# Recognition of a CopG-like ribbon-helix-helix protein by a helical minibinder

A surface that mixes charged and nonpolar groups poses a double problem: a binder must cover the hydrocarbon without stranding the charges away from water or a partner. The target here, a CopG-like ribbon-helix-helix domain-containing protein from Actinomycetota, presents such a surface. Its helices carry basic, acidic and aliphatic side chains, and a short loop adds cysteine, valine and serine.

Target sequence: MDENELRKHVLGNKKTDRIIFAATPEMKSAIEKVAEEKCVSVSALLTSLALDELIANKELFEESGD

Starting minibinder, 87 residues: SRRELLALESVIEFGIRLVSEAARRGESHEAPIARVIAILDSMARQGSDRADAIKKNVFIIQFQSPDPLEARREAEGILGRIRKLKQ

The two are predicted to dock like this:
């Protein structure tokens, strides 16, 4: 599966679930500053990072089928 | 740099015009957004980390926005963030 197809697969459905993690105030503030510098929302920043990690590990989601 | 922010502002404004035109014609935002992605990709390859981040955000908008009006609203958010940094 090429990288764009994996991205479409993960992004193509409505957002109906959440992933929640605890962060220190310092971590939250730092994430917000990075998002601001890059002109994106925190949600967009984190979604992009998660997608990159999924692509880097795409073998975990592909069946061994040639 | 301020030149980078001005260029990014122009690219996003261009994208908003294309998506608005698609909305008016009842057409999908996918092709307009693909054009914006190509421009941002070119800027990212020239070393712009900010263009790379915006490109990835625009890619999400392309596939998660249900229609061109929502895609425009998301792009206007990006434009606002660019303009805030210019201040």
């Amino acid at each position: 599966m090429d990288e764009n197809e994996l991205r479409k697969h993960v992004l193509g459905n409505k957002k109906t679930d959440r992933i929640i993690f605890a962060a220190t105030p310092e971590m939250k503030s730092a994430i917000e500053k990075v998002a601001e510098e890059k002109c994106v929302s925190v949600s967009a920043l984190l979604t992009s990072l998660a997608l990159d990690e999924l692509i880097a590990n795409k073998e975990l989601f592909e069946e061994s089928g040639d | 740099s301020r030149r980078e922010l001005l260029a990014l502002e122009s690219v996003i404004e261009f994208g908003i015009r294309l998506v608005s035109e698609a909305a008016r014609r009842g057409e999908s935002h996918e092709a307009p957004i693909a054009r914006v992605i190509a421009i941002l990709d070119s800027m990212a390859r020239q070393g712009s980390d900010r263009a790379d981040a915006i490109k990835k955000n625009v890619f999400i908008i392309q596939f998660q926005s249900p229609d061109p009006l929502e895609a425009r609203r998301e792009a206007e958010g990006i434009l606002g963030r660019i303009r805030k940094l210019k201040q």

The binder meets this site with its third and fourth helices. Helix 3 reaches from target E37 and the C39–S41 loop to target L11, while helix 4 lies against E37 and the same loop. All structures and binding effects are computed rather than measured, and may be mistaken. Each candidate is compared with the parent sequence, meaning the best design up to that point.

## The two ends of helix 3

If the binder is given Q64G, it is predicted to bind the target far better. Binder Q64 hydrogen-bonds to the backbone of target L11 and rests against L11 and K15, whereas glycine only grazes L11. New contacts appear elsewhere: binder E30 forms a salt bridge with target K8, and binder F63 reaches target N4 and R7. Removing the side chain may let the neighbouring surfaces settle together more favourably. Q64G is carried forward.

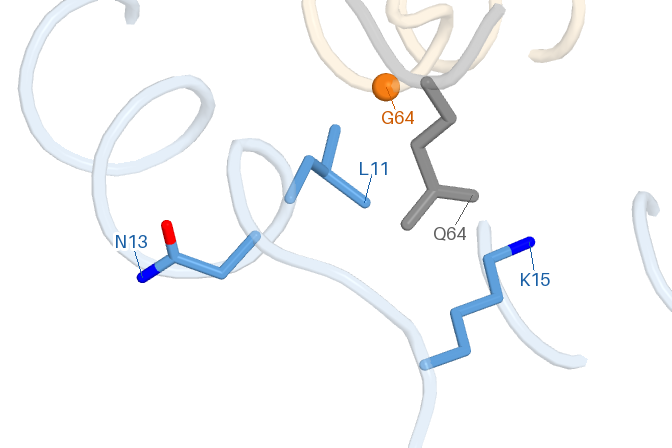
Q64G beside target L11, N13 and K15, with the old side chain in gray, the new residue in orange and target residues in blue. These views use one predicted model apiece and draw its polar contacts as dashes; a bond that most other predictions lack is treated as absent in the text.

The substitution R50K seems to hurt predicted binding severely. At the other end of the helix, binder R50 forms a salt bridge with target E37, hydrogen-bonds to its backbone and lies against target K38 and C39. Lysine keeps the salt bridge and touches E37, but loses the rest. Charge alone appears insufficient, probably because arginine's broad guanidinium group can engage side chain and backbone at once. R50 stays.

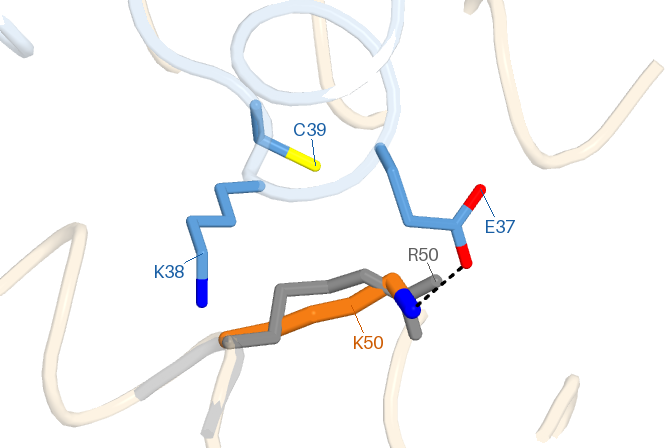
R50K with target E37, K38 and C39.

With F59Y, the modelled interface is better than that of the parent sequence. Both rings sit in the later part of helix 3 and lean on target R7, so the contacts do not explain the gain. A hydroxyl may simply suit the polar surroundings of an arginine. Y59 joins G64 in the parent sequence.

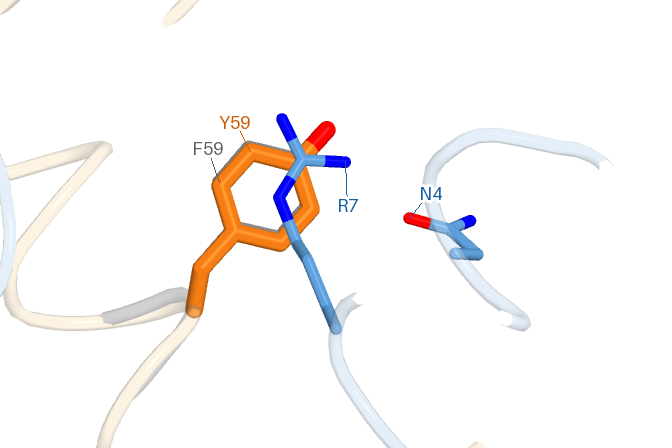
F59Y with target N4 and R7.

## Behind the contact face

When I78V is examined, modelled binding is essentially unaffected. This helix 4 position only brushes target C39, whether it holds isoleucine or the shorter valine, so the extra carbon probably contributes little. The parent sequence keeps I78.

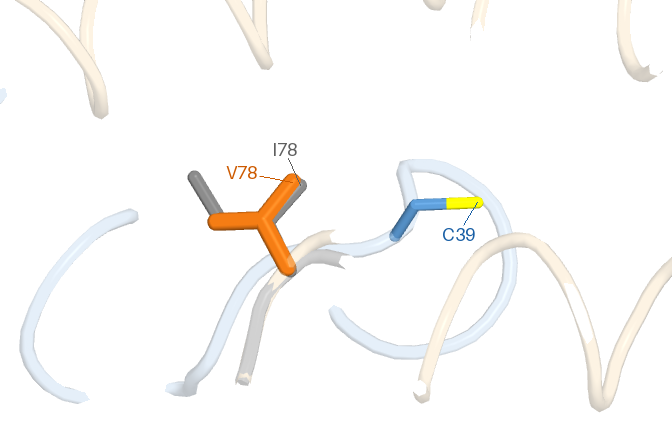
I78V with target C39.

Given V58A, the binder is predicted to bind better. Position 58 belongs to helix 3, but neither residue makes a lasting contact with the target, so any explanation is indirect. Alanine favours a helix more than β-branched valine does, and may help this segment hold its shape. A58 is carried forward with Y59 and G64.

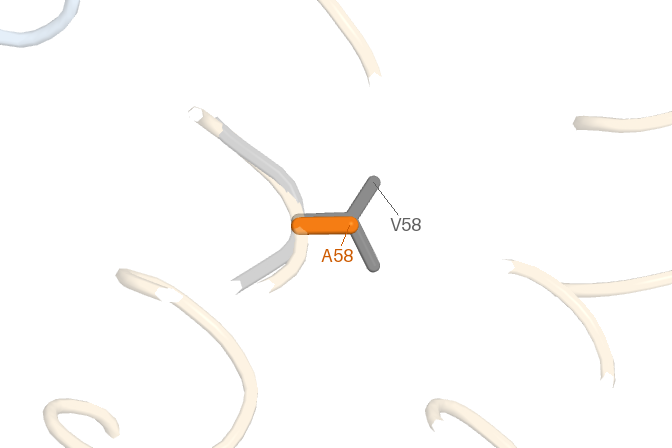
V58A, with no target residue near enough to be drawn.

P32A appears to do great harm to predicted binding. Binder P32, in helix 2, has no persistent target contact, yet the alanine candidate cannot be placed reliably on the target. Proline restricts the backbone and may set a local geometry on which the fold depends, although the contacts cannot confirm this. P32 is retained.

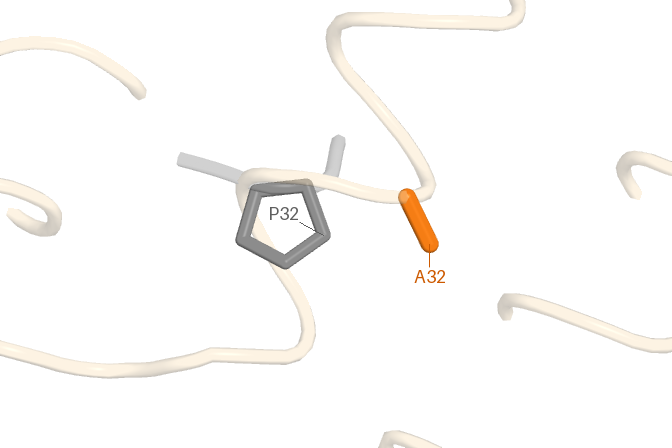
P32A, with no target residue within drawing range.

## The contact face of helix 3

The interface with A53L is predicted to be far worse than that of the parent sequence. Binder A53 sits against target K38, and leucine extends that contact to target V40 and L45. Touching more residues need not mean fitting better: the larger side chain may crowd a place where a methyl group allows close approach. Alanine stays.

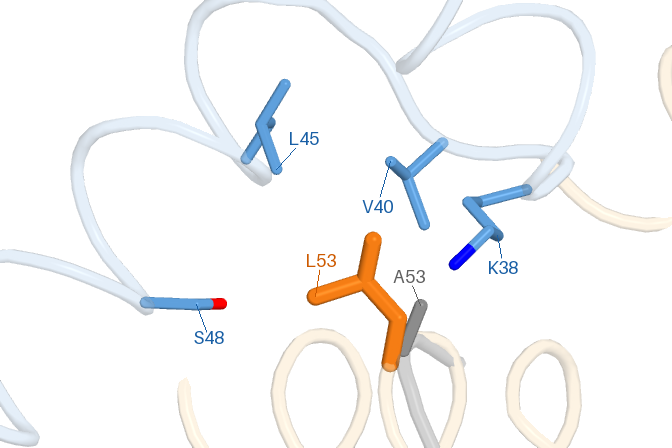
A53L with target K38, V40, L45 and S48.

The next candidate carries I60P, and its computed binding is greatly diminished. Binder I60 covers target A44 and T47, whereas proline meets target L11 instead. Binder G64 gains a backbone-to-backbone hydrogen bond with L11, but binder F63 loses target N4. Proline lacks the amide hydrogen needed within a helix, so distortion probably compounds the loss of isoleucine's packing. The substitution is not kept.

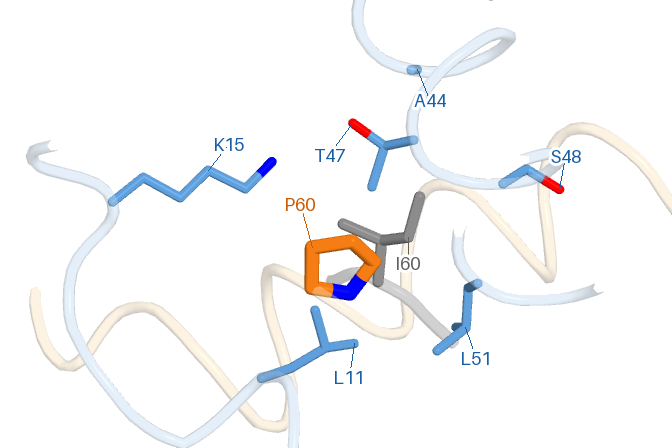
I60P with target L11, K15, A44, T47, S48 and L51.

If the binder receives K56Y, it is expected to bind far worse. Binder K56 lies along target S48 and D52 and forms a salt bridge with D52. Tyrosine touches both residues but offers the carboxylate only a neutral hydrogen bond. Meanwhile binder I60 gains target L11 and binder F63 loses target N4. The lost charge pairing is a plausible cause, perhaps together with a shift imposed by the ring. K56 remains.

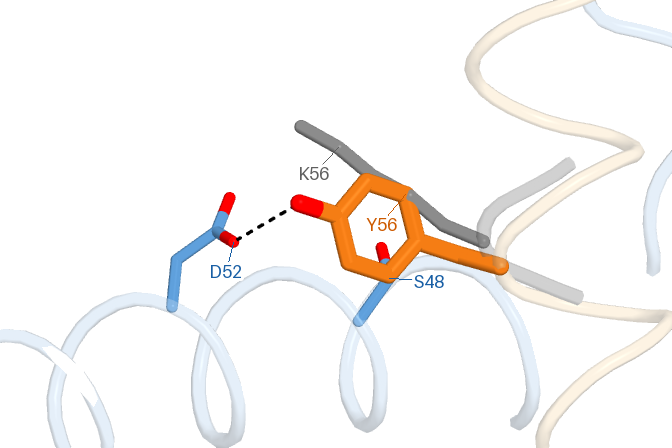
K56Y with target S48 and D52.

Y59P seems to weaken predicted binding sharply. Proline still touches target R7, as tyrosine does, but the wider interface rearranges. Binder E30 loses its salt bridge with target K8, and binder K56 leaves target S48. In helix 4, binder R81 gains a hydrogen bond to the backbone of target V40, and binder K84 pairs with target E36. These gains apparently cannot offset the missing aromatic ring and a probable disturbance of helix 3. Y59 is kept.

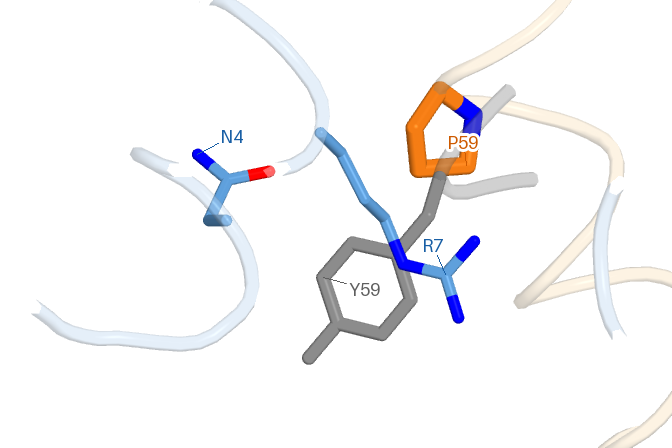
Y59P with target N4 and R7.

## Against the target loop

For I54Y, the modelled interface is far poorer than that of the parent sequence. Binder I54, in helix 3, rests on target C39, and tyrosine reaches both C39 and V40. However, binder N57 parts from target A44, binder I82 from target C39, and binder L85 from target E37. The pattern suggests that the ring acts as a wedge, lifting parts of both helices from the target. The candidate is set aside.

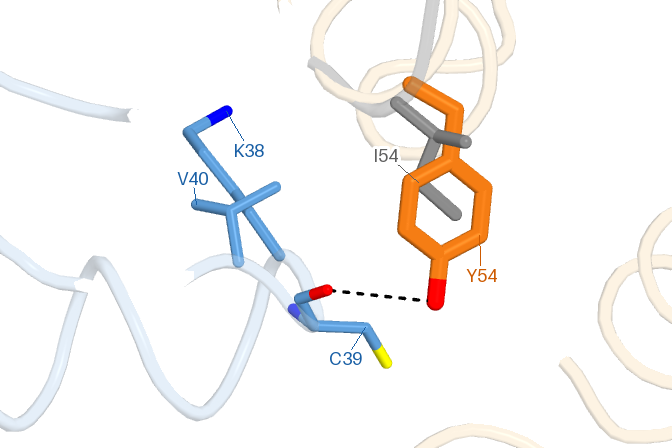
I54Y with target K38, C39 and V40.

With I54P at the same position, predicted binding is again greatly reduced. The parent's isoleucine has a defined seat on target C39, but no dependable bound arrangement emerges for this candidate. Proline probably disturbs the helix while also filling the space poorly. Together, the two substitutions suggest a need for moderate aliphatic bulk on a regular backbone, and I54 stays.

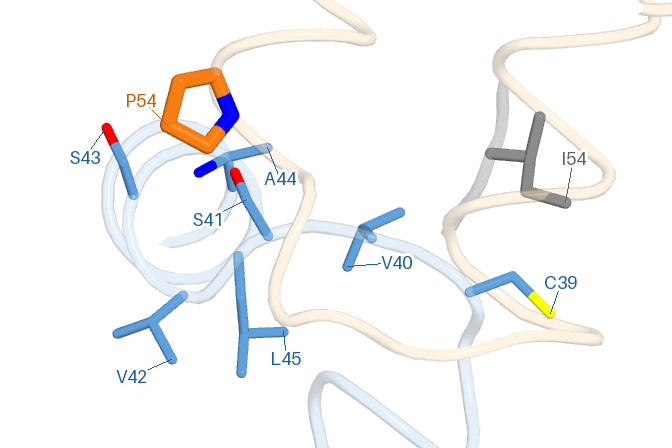
I54P laid onto the pose of the parent sequence, with target C39, V40, S41, V42, S43, A44 and L45.

## The supporting helices

A binder given A75L is expected to bind much as before. Neither alanine nor leucine at this helix 4 position holds a contact with the target. The added bulk seems to be accommodated without benefit, and A75 is retained.

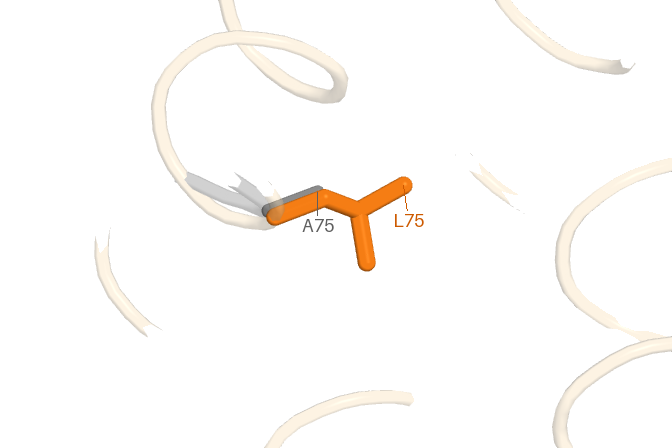
A75L, with no target residue close enough to appear.

I78V, now tried in a parent sequence that contains A58, again seems not to matter for predicted binding. Both side chains make only glancing contact with target C39, consistent with a marginal role for this part of helix 4. Isoleucine remains.

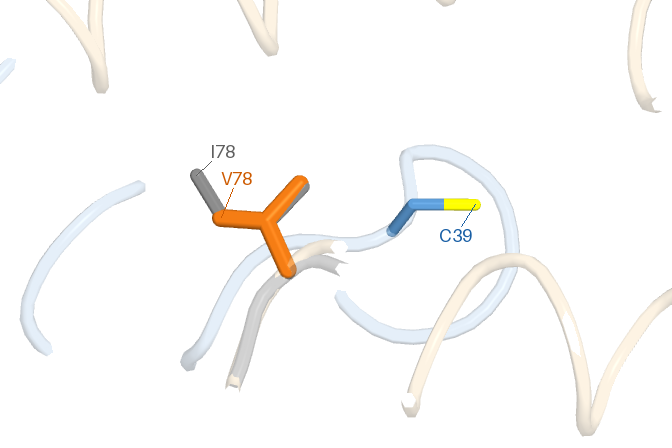
I78V beside target C39.

The computed interface with E30S is about as good as that of the parent sequence. Binder E30, in helix 2, forms a salt bridge with target K8, and serine makes no stable contact in its place. The ion pair may repay little more than the cost of taking its charges from water. This also suggests that the bridge is not the main source of the gain predicted for Q64G. The parent sequence keeps E30.

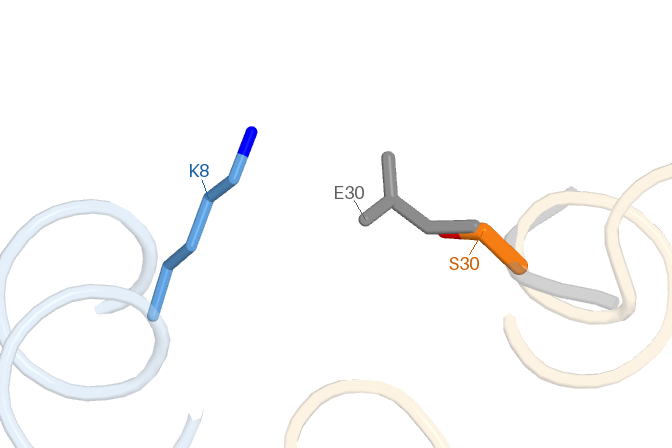
E30S with target K8.

In the candidate bearing V19A, computed binding is practically unchanged. Position 19 lies in helix 1 and has no sustained target contact with either residue. The same exchange is favourable at binder position 58, so its value appears to depend on location. V19 stays.

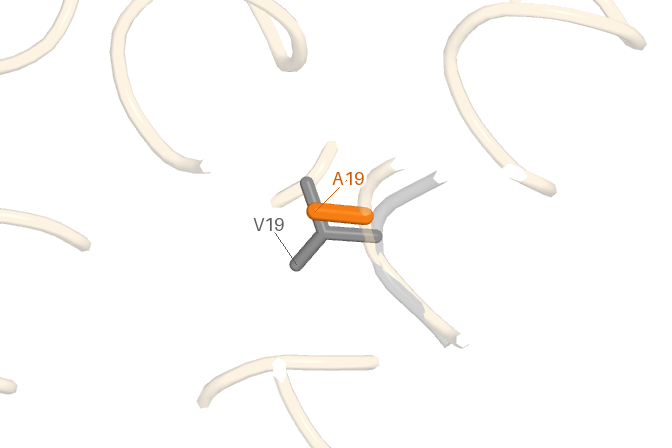
V19A, with no target residue near enough to be shown.

## Helix 3 against the target helices

If the binder is given I60T, it is predicted to bind far worse. Isoleucine's packing against target A44 and T47 gives way to faint contacts with target L11, T47 and S48. Threonine retains β-branching but is smaller and more polar, and it probably cannot cover this patch. Because it also retains the backbone amide hydrogen that proline lacks, the result suggests that the nonpolar side chain itself matters at position 60. I60 is kept.

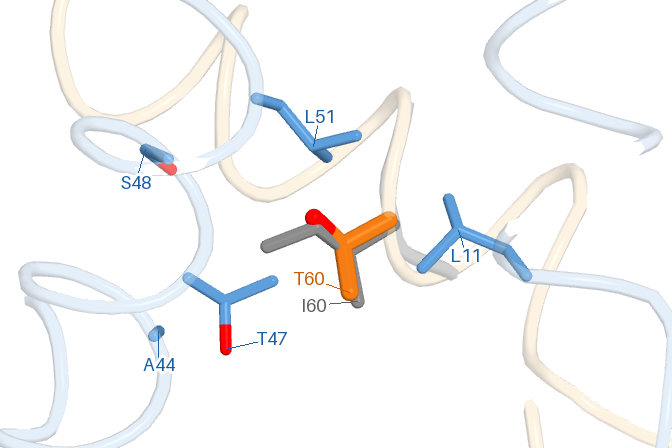
I60T with target L11, A44, T47, S48 and L51.

## The interface as a whole

The best design combines V58A, F59Y and Q64G, and is predicted to bind far better than the starting design, with a confidently modelled interface.

Final sequence: SRRELLALESVIEFGIRLVSEAARRGESHEAPIARVIAILDSMARQGSDRADAIKKNAYIIQFGSPDPLEARREAEGILGRIRKLKQ

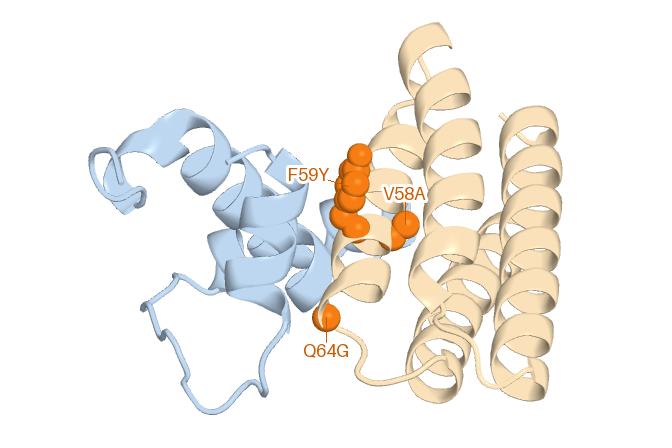
The whole final complex, with the target in pale blue, the binder in pale orange and the side chains that differ from the start as orange spheres.

The predictions favour an unbroken helix 3 that combines specific charge pairs with closely fitted nonpolar groups. On the binder, they favour arginine at 50 for the side chain and backbone of target E37, and lysine at 56 for target D52. A small alanine at 53 suits target K38, while isoleucines at 54 and 60 suit target C39 and the A44–T47 patch respectively. Tyrosine is preferred at 59 beside target R7, alanine at 58 away from the target, and glycine at 64 beside target L11.

Other contacts complete the modelled interface, although no substitution tests them. Binder N57 meets target V40 and A44, and binder F63 spreads over target N4, R7, K8 and L11. From helix 4, binder R81, I82 and L85 cover the target loop and nearby E37.

The predictions disfavour bulkier residues at binder positions 53 and 54, lysine at 50, tyrosine at 56, threonine at 60, and proline at 54, 59 or 60. They also disfavour replacing the existing P32 with alanine. The substitutions tried at 19, 30, 75 and 78 make little difference. At this site, expected binding appears to depend more on how well each side chain fits than on how much of the target it touches.